# Designing a minibinder for a Microbacterium HAD domain-containing protein

The target is a HAD domain-containing protein from Microbacterium.

Target sequence: MSTPTITTRQRVLVVLDVDGTISPIPPRDGSGEPVWATPVAEPVLAALHELVSRPGVMLGWVTSWAPGMLQWLVRERLGGRLDGPYLPDEDDWDRGWRARSIVETVADTGVDTVVWIDDMAVRSTLMRGLGRAGLEPAVLVIRPDMYIGVTLQQARHAARFIDAVR

Starting binder sequence: METEKEKLIKLAKEKGKEELIELFTLKNLKEIFAKLKDINIPKDVKKMVKRYGERFGEDSVNKVLYVYLESLA

In silico complex, binder last:
């Protein structure tokens, strides 16, 4: 009779949006190039890449970018980094759709930690949804300034959070 | 010096998507969304144009279409 194998690992879901997060929203001025798909600086991308490449960390996208366009962004602007699936999506993008996608993913995967990096993130909506589903992951919400996108300090904060919840 | 619209028209021609050119000349979201119904582009791209127009205003529509056109190459 074999003894059950106890597997201890941290299972972390990192959730990203594109606009205002990875790709800052440019100021309107009427004279500039269309720079909508210009990502945050290389040190930030490298830090995020390292974060989501850790064992036990999963990346998921919550974005309104069409799949072909997101694939183009990853390939052409992110150097193949941050390649990952969309979280389950609903046809109706009401106010709570991002939080519901995350809750569904936590329920489906059993992750014990969520890091949500999104200029549109709403912590209270996410916590309410998790509570209704009886789910209790550790949660960090980071809301970048949509005109700046994720900063290096914010990426490092996410890394420290993941380290601390072990 | 080319305007944003002139760049978009040029790119649409390069990618064989000339039917998008009329969209670049429309001035408000109601007209843009009405014309969008007749344009032959993927449904998910149309959905994105509508969401961005509603969230960020009509100027964002051209930026979405720019990225779409770039993604075709």
């Amino acid at each position: 009779m074999s003894t059950p194998t106890i597997t201890t690992r941290q299972r972390v879901l990192v959730v990203l949006d594109v606009d205002g997060t990875i790709s800052p929203i440019p100021p309107r001025d009427g004279s500039g190039e269309p720079v909508w798909a210009t990502p945050v600086a290389e040190p930030v991308l490298a830090a995020l890449h390292e974060l989501v490449s850790r064992p036990g960390v999963m990346l998921g996208w919550v974005t309104s970018w069409a799949p072909g366009m997101l694939q183009w962004l990853v390939r052409e602007r992110l150097g193949g980094r941050l390649d990952g699936p969309y979280l389950p999506d609903e046809d109706d993008w009401d106010r709570g759709w991002r939080a519901r996608s995350i809750v569904e993913t936590v329920a489906d995967t059993g992750v014990d930690t969520v890091v949500w990096i999104d200029d549109m993130a709403v912590r209270s909506t996410l916590m309410r949804g998790l509570g209704r589903a009886g789910l209790e992951p550790a949660v960090l919400v980071i809301r970048p300034d949509m005109y700046i996108g994720v900063t290096l300090q914010q990426a490092r904060h996410a890394a420290r959070f993941i380290d601390a919840v072990r | 010096m080319e305007t944003e619209k002139e760049k978009l028209i040029k790119l649409a021609k390069e990618k064989g998507k000339e039917e998008l050119i009329e969209l670049f000349t429309l001035k408000n979201l109601k007209e843009i969304f009405a014309k969008l119904k007749d344009i032959n582009i993927p449904k998910d791209v149309k959905k994105m144009v509508k969401r961005y127009g509603e969230r960020f205003g009509e100027d964002s529509v051209n930026k979405v279409l720019y990225v779409y056109l770039e993604s075709l190459a």

All structures and binding outcomes described here are computed, not measured.

## Contacts with the target's tryptophans

Problem: The binder's Lys47 lies against target Trp93 and hydrogen-bonds to the backbone of target Asp91. What does the mutation Lys47Arg do?

Solution: The candidate scores about level with the starting design, which remains the template for further mutations. Arg47 keeps the Trp93 contact without the hydrogen bond, suggesting that either long, positive side chain can serve here.

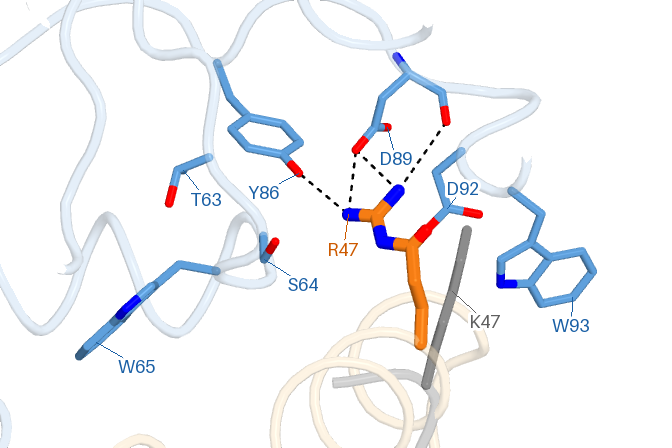
Lys47Arg near target Trp93, with the old side chain in gray, the new one in orange and target residues in blue. Here and below, any dashes link polar atoms that lie close in one sampled model; only those that persist from model to model count as bonds in the text.

Problem: Lys47Arg now comes with Lys63Glu and Val67Ile. In the binder's fifth helix, Lys63 touches target Trp36, and Val67 meets target Trp65, Met69 and Trp72. How does this candidate compare?

Solution: It is predicted to bind more tightly, and all three mutations enter the template. Glu63 and Ile67 keep their predecessors' partners, and Arg47 rests on target Trp93. Binder Val45 also gains target Met69, while binder Arg51 reaches target Ser64. The larger isoleucine may fill its hydrophobic patch better, but its effect cannot be separated from the accompanying changes.

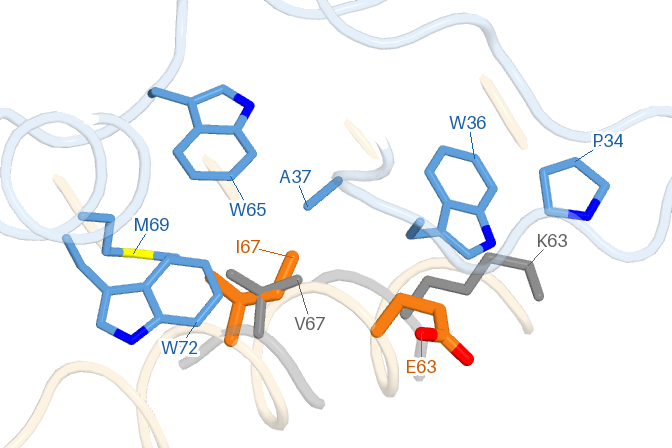
Val67Ile and Lys63Glu with target Trp36, Trp65, Met69 and Trp72.

Problem: Phe56, in the binder's fourth helix, rests against target Ile25 and Trp36. What follows from Phe56Leu?

Solution: The modelled interface deteriorates sharply. Leu56 loses both contacts and makes a backbone hydrogen bond to target Arg28. Binder Val64 picks up Trp36, but other losses include the salt bridge from binder Arg55 to target Asp119. Leucine is hydrophobic too, yet probably lacks the reach and flat face of the ring.

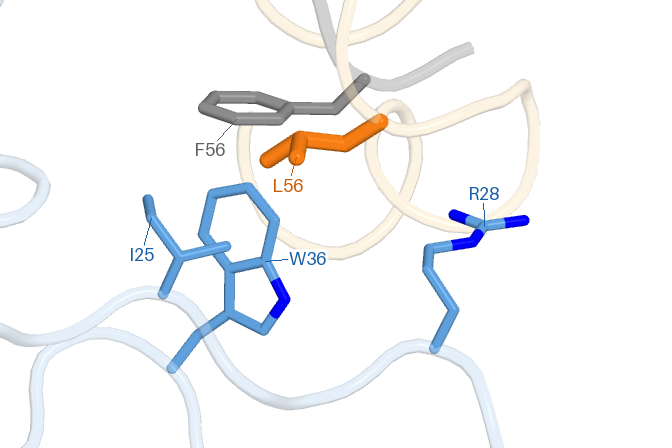
Phe56Leu with target Ile25, Arg28 and Trp36.

Problem: The binder's Ile67 sits among target Trp65, Met69 and Trp72. How does Ile67Gln fare?

Solution: It scores far below the template, and no reliable bound arrangement emerges. A likely reason is that the polar amide gives up water without finding good hydrogen-bond partners in this hydrophobic patch.

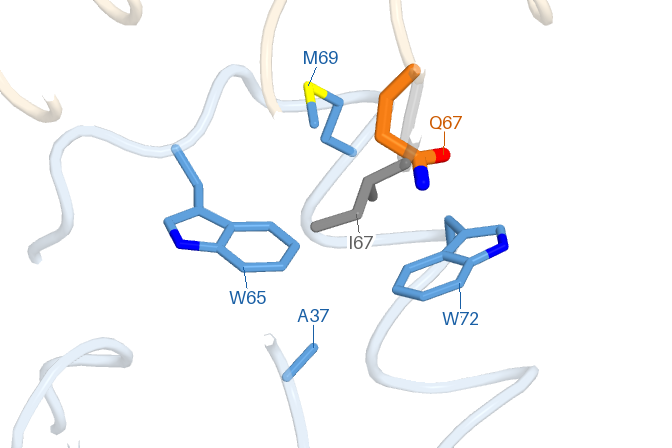
Ile67Gln with target Ala37, Trp65, Met69 and Trp72.

## Along the binder's fourth helix

Problem: Binder Asp44 touches target Ala66 and Pro67, binder Arg51 touches target Ser64 near target Arg98, and binder Phe56 covers target Ile25 and Trp36. What is the joint effect of Asp44Glu, Arg51Pro and Phe56Val?

Solution: The predicted effect is strongly negative, and the binder's placement becomes uncertain. Proline may disrupt the helix, and valine is much smaller than phenylalanine, but no single mutation can be blamed.

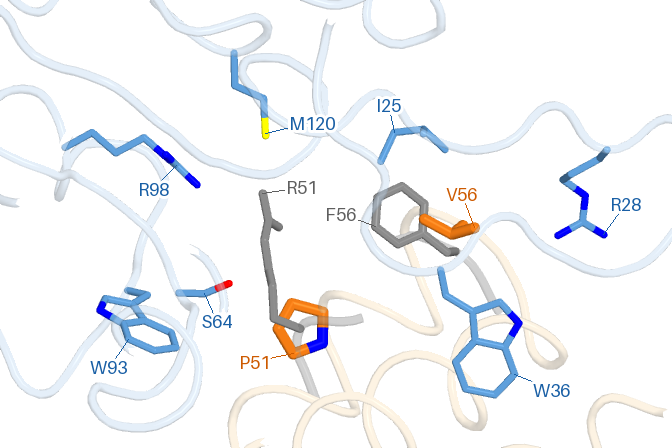
Phe56Val and Arg51Pro with target Ile25, Trp36, Ser64 and Arg98.

Problem: A candidate combines Asp44Gln, Val45Ile and Arg51Ala. On the target, the binder's Asp44 meets Ala66 and Pro67, its Val45 meets Met69, and its Arg51 meets Ser64. Where does the candidate score?

Solution: It scores below the template. Gln44 and Ile45 keep the old partners, while Ala51 only grazes Ser64. Gln44 and binder Arg47 gain hydrogen bonds to target Glu90, and binder Lys43 forms a salt bridge with target Asp91. These mostly added contacts do not explain the decline.

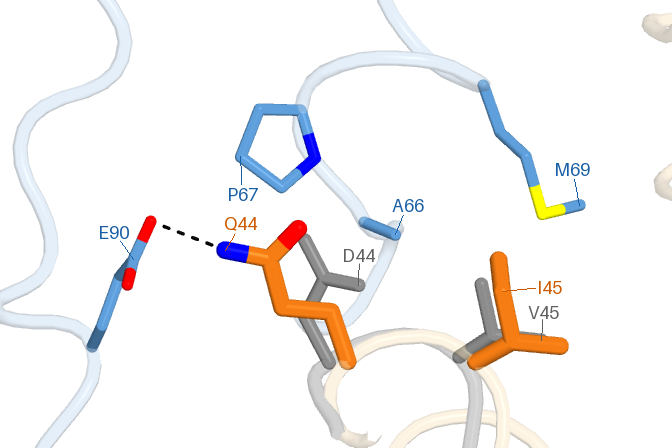
Asp44Gln and Val45Ile with target Ala66, Pro67, Met69 and Glu90.

Problem: Binder Met48 lies on target Trp65 and Met69. Binder Tyr52 hydrogen-bonds to target Asp19 and Trp65 and touches target Trp36. What happens with Met48Arg and Tyr52Asn?

Solution: The candidate is predicted to bind far more weakly, with no dependable model of the complex. Arginine brings charge into a hydrophobic patch, and asparagine is probably too short to replace tyrosine's hydrogen bonds. Either or both could be responsible.

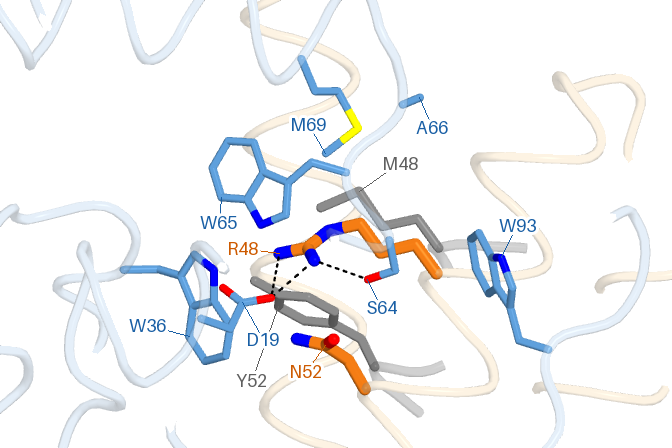
Met48Arg and Tyr52Asn with target Asp19, Trp36, Trp65 and Met69.

Problem: Binder Asp44 adjoins target Ala66 and Pro67, and binder Arg51 sits by target Ser64 and Arg98. How do Asp44Arg and Arg51Lys change the interface?

Solution: The modelled interface deteriorates. Arg44 reaches target Tyr86 and Trp93 and hydrogen-bonds to the target backbone at Thr63, Asp89 and Glu90. Lys51 hydrogen-bonds to Ser64 but still holds a positive charge near Arg98. Binder Val45 loses target Met69 and binder Arg55 loses target Met120, so the new bonds may come at the expense of existing packing.

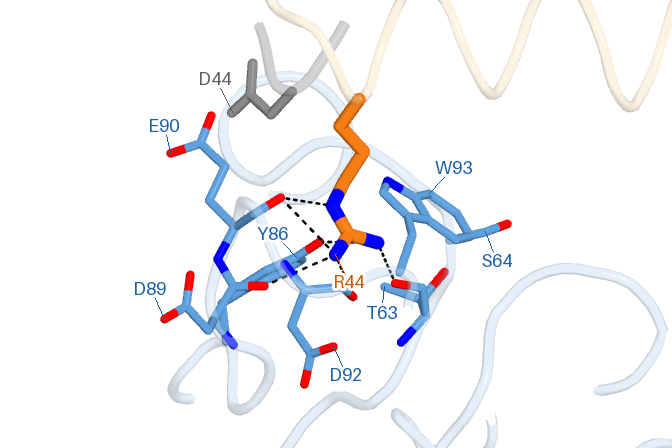
Asp44Arg with target Thr63, Tyr86, Asp89, Glu90 and Trp93.

## Around the target's Met69, Asp119 and Trp93

Problem: Binder Met48, Ile67 and Tyr68 all touch target Met69, and the first two also meet target Trp65. What comes of Met48Phe, Ile67Glu and Tyr68Trp together?

Solution: The candidate falls far below the template and cannot be placed on the target with confidence. Burying a glutamate is plausibly costly, in line with the glutamine result at position 67, though the larger rings could also crowd the patch.

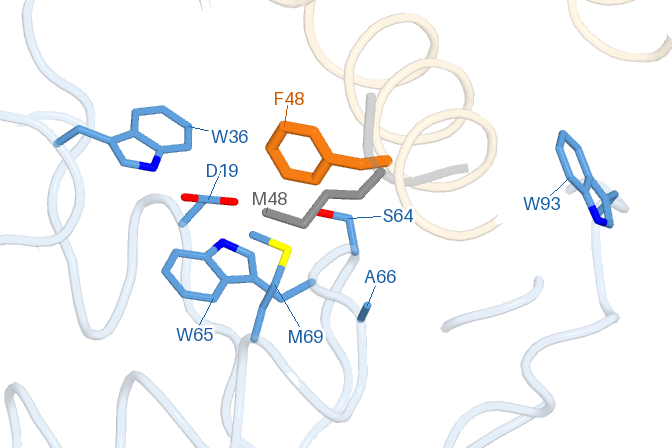
Met48Phe with target Ser64, Trp65, Ala66 and Met69.

Problem: Binder Arg55 forms a salt bridge with target Asp119 and leans on target Met120. What is the effect of Arg55Lys?

Solution: The predicted effect is large and negative. Lys55 keeps Met120 but loses the salt bridge. Binder Asp44 also parts from target Pro67, and binder Val45 from target Met69. Positive charge alone seems insufficient, perhaps because pairing with Asp119 takes arginine's longer reach and forked tip.

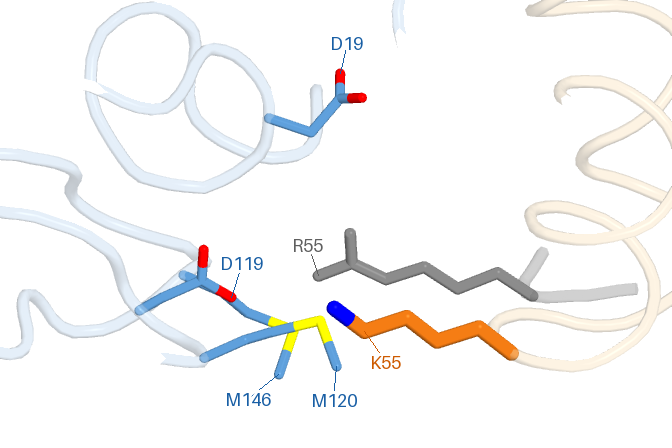
Arg55Lys with target Asp19, Asp119 and Met120.

Problem: Binder Arg47 lies against target Trp93. How does a candidate with Arg47Leu compare?

Solution: It is predicted to bind much more weakly. Leu47 still touches Trp93, so the contacts do not explain the drop. Since lysine and arginine score alike here, a long, positive side chain may suit the target's nearby acidic loop, which includes Glu90 and Asp91.

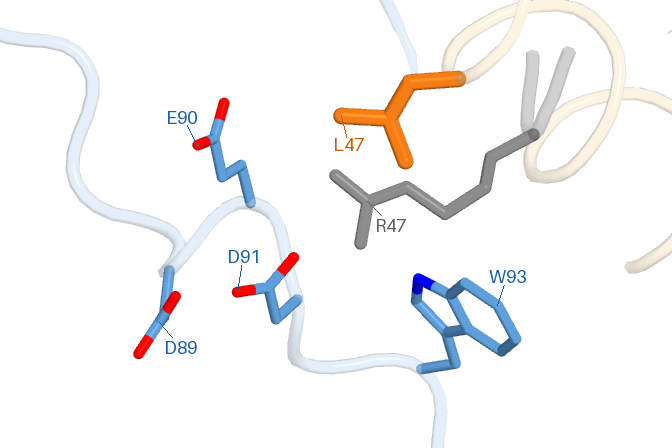
Arg47Leu with target Asp89, Glu90, Asp91 and Trp93.

Problem: Binder Met48 nestles against target Trp65 and Met69. What does Met48Glu do?

Solution: The modelled interface deteriorates greatly, leaving no trustworthy binding position. This single mutation supports the inference that the patch favors a nonpolar side chain, because a charged group is costly to remove from water.

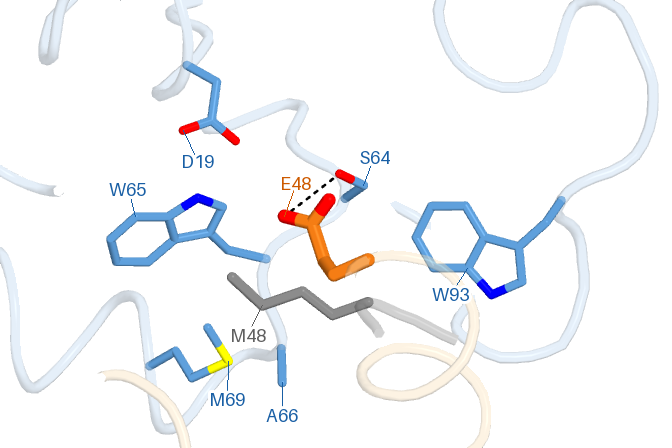
Met48Glu with target Trp65, Ala66 and Met69.

## The charged rim and the aromatic centre

Problem: Binder Asn28 sits in a loop with no lasting target contact, while binder Glu70, in the fifth helix, touches target Trp72. What results from Asn28Asp with Glu70Lys?

Solution: The candidate scores above the template and replaces it, carrying both mutations forward. Asp28 still has no stable partner on the target. Lys70 keeps Trp72 but lies near target Arg77, a like charge that would normally be unfavorable. The contacts do not account for the gain, and neither mutation can take the credit alone.

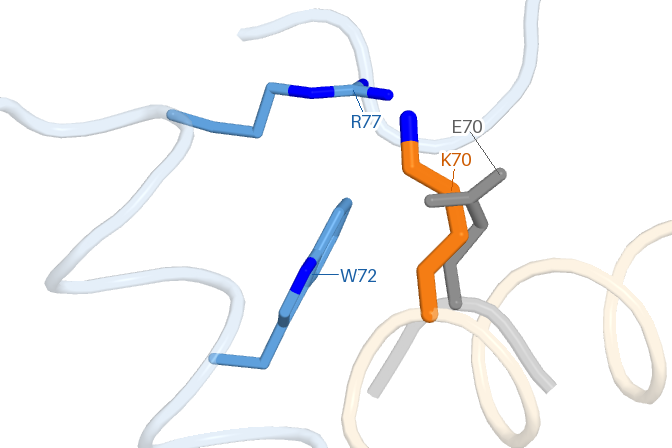
Glu70Lys with target Trp72 and Arg77.

Problem: In the new template, binder Asp44 touches target Ala66 and Pro67 and lies near the similarly charged target Glu90. How does Asp44Met fare?

Solution: Predicted binding is far weaker, and the bound arrangement is unresolved. Any relief of repulsion appears to be outweighed. A short, polar residue may suit this spot early in the helix, which would fit the lower-scoring combinations containing glutamate, glutamine or arginine here.

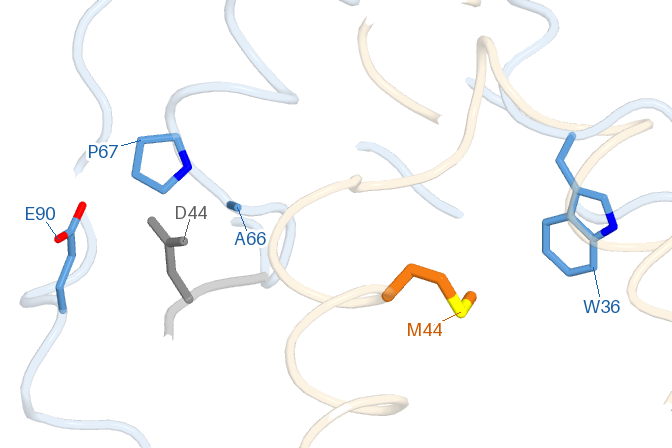
Asp44Met, laid onto the template's pose, with target Ala66, Pro67 and Glu90.

Problem: Binder Phe56 still contacts target Ile25 and Trp36. What happens with Phe56Met?

Solution: The candidate scores far below the template. Met56 retains Trp36 and makes a backbone hydrogen bond to target Arg28, but loses Ile25. As with leucine, a nonaromatic hydrophobic chain seems unable to span both partners as the ring does.

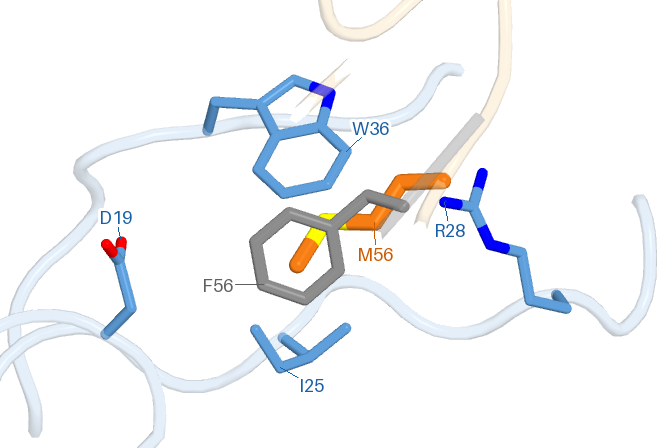
Phe56Met with target Ile25, Arg28 and Trp36.

Problem: Binder Met48 meets target Trp65 and Met69, binder Phe56 meets target Ile25 and Trp36, and binder Tyr68 also meets Met69. What is the effect of Met48Phe, Phe56Tyr and Tyr68Phe?

Solution: The predicted effect is strongly negative. The new residues keep those partners, Phe48 adds target Ser64, and binder Arg51 gains target Trp93. However, binder Tyr52 loses its hydrogen bond to Trp65, and binder Asp44 and Val45 lose target Pro67 and Met69, respectively. Added bulk may shift the fourth helix, though the mutation responsible is unknown.

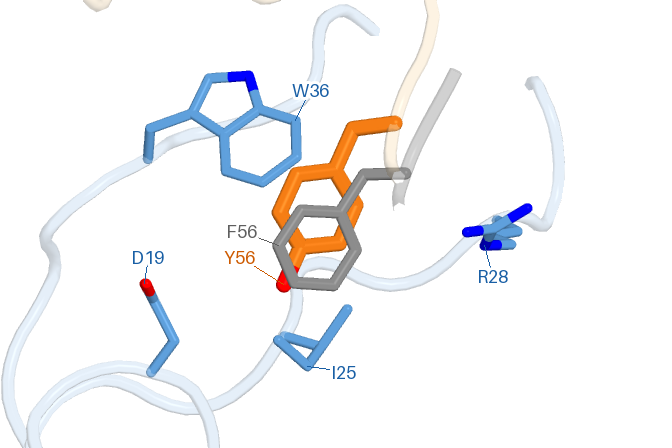
Phe56Tyr with target Asp19, Ile25, Arg28 and Trp36.

Problem: Binder Arg51 lies close to target Arg98, which is also positive. How does Arg51Gln compare with the template?

Solution: The modelled interface improves, and this candidate becomes the template. Gln51 only brushes target Ser64 and Trp93, while binder Arg47 gains a salt bridge with target Glu90 and binder Met48 reaches target Ala66. Removing repulsion probably lets the helix settle. Alanine also removes the charge in an earlier, lower-scoring candidate, but its small size or its companion mutations may mask the benefit.

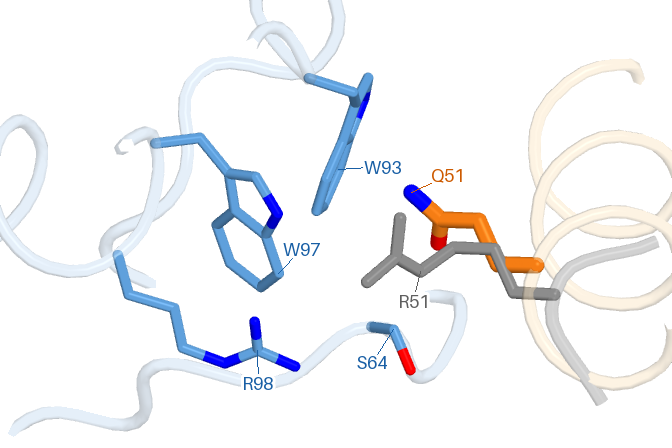
Arg51Gln with target Ser64, Trp93 and Arg98.

Problem: Binder Lys43 pairs with target Asp91, binder Tyr52 hydrogen-bonds to target Asp19 and Trp65, and binder Phe56 lies on target Ile25 and Trp36. What follows from Lys43Arg, Tyr52Trp and Phe56Glu?

Solution: The candidate is predicted to bind far more weakly. Arg43 preserves the salt bridge, but Trp52 touches Asp19 and Trp65 without hydrogen bonds, and Glu56 hardly reaches Ile25. Binder positions 52, 56 and 60 all lose Trp36. This points toward the two aromatic replacements without isolating either.

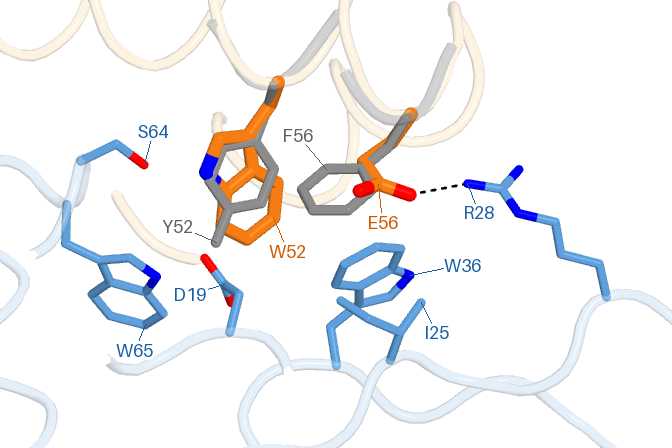
Tyr52Trp and Phe56Glu with target Asp19, Ile25, Trp36 and Trp65.

Problem: Binder Phe56 contacts target Ile25 and Trp36, and binder Tyr68 contacts target Met69. Where does a candidate with Phe56Arg and Tyr68Trp score?

Solution: It scores below the template. Arg56 keeps Ile25 and forms a salt bridge with target Asp19, while Trp68 stays on Met69. Binder positions 52 and 56 lose Trp36, although binder Tyr66 gains it. The salt bridge may partly offset the lost packing, which could explain a milder decline than with leucine or methionine, but Trp68 may also contribute.

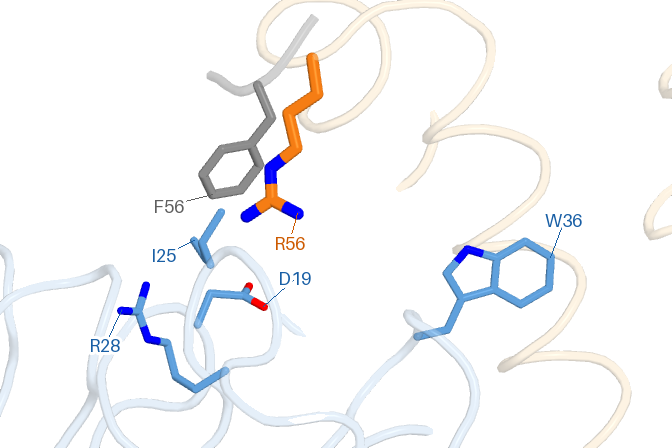
Phe56Arg with target Asp19, Ile25, Arg28 and Trp36.

## The interface as a whole

The best design is the template that results from Arg51Gln, and it also carries Asn28Asp, Lys47Arg, Lys63Glu, Val67Ile and Glu70Lys. It scores far above the starting design, and its interface is predicted with confidence.

Final binder sequence: METEKEKLIKLAKEKGKEELIELFTLKDLKEIFAKLKDINIPKDVKRMVKQYGERFGEDSVNEVLYIYLKSLA

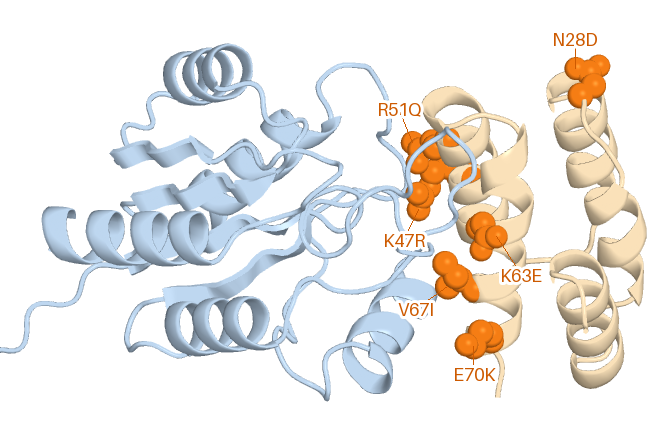
The final complex, with the target in pale blue, the binder in pale orange and side chains that differ from the start as orange spheres.

The predictions favor a binder whose fourth and fifth helices cover the target's hydrophobic surface. Binder Met48 and Ile67 supply nonpolar side chains for target Trp65 and Met69, supported by binder Val45 and Tyr68. Phenylalanine is preferred at binder position 56, spanning target Ile25 and Trp36. Binder Tyr52 combines packing with hydrogen bonds to target Asp19 and Trp65, though it is never mutated alone.

Around this centre, the predictions favor binder Arg55 for target Asp119, a long, positive residue at binder position 47 beside target Trp93 and Glu90, and a short aspartate at binder position 44. Neutral glutamine is preferred to arginine at binder position 51, near target Arg98. The changes to avoid are charge at binder position 48, polar or charged groups at 67, loss of the ring at 56, and extra hydrogen bonds gained at the expense of established packing.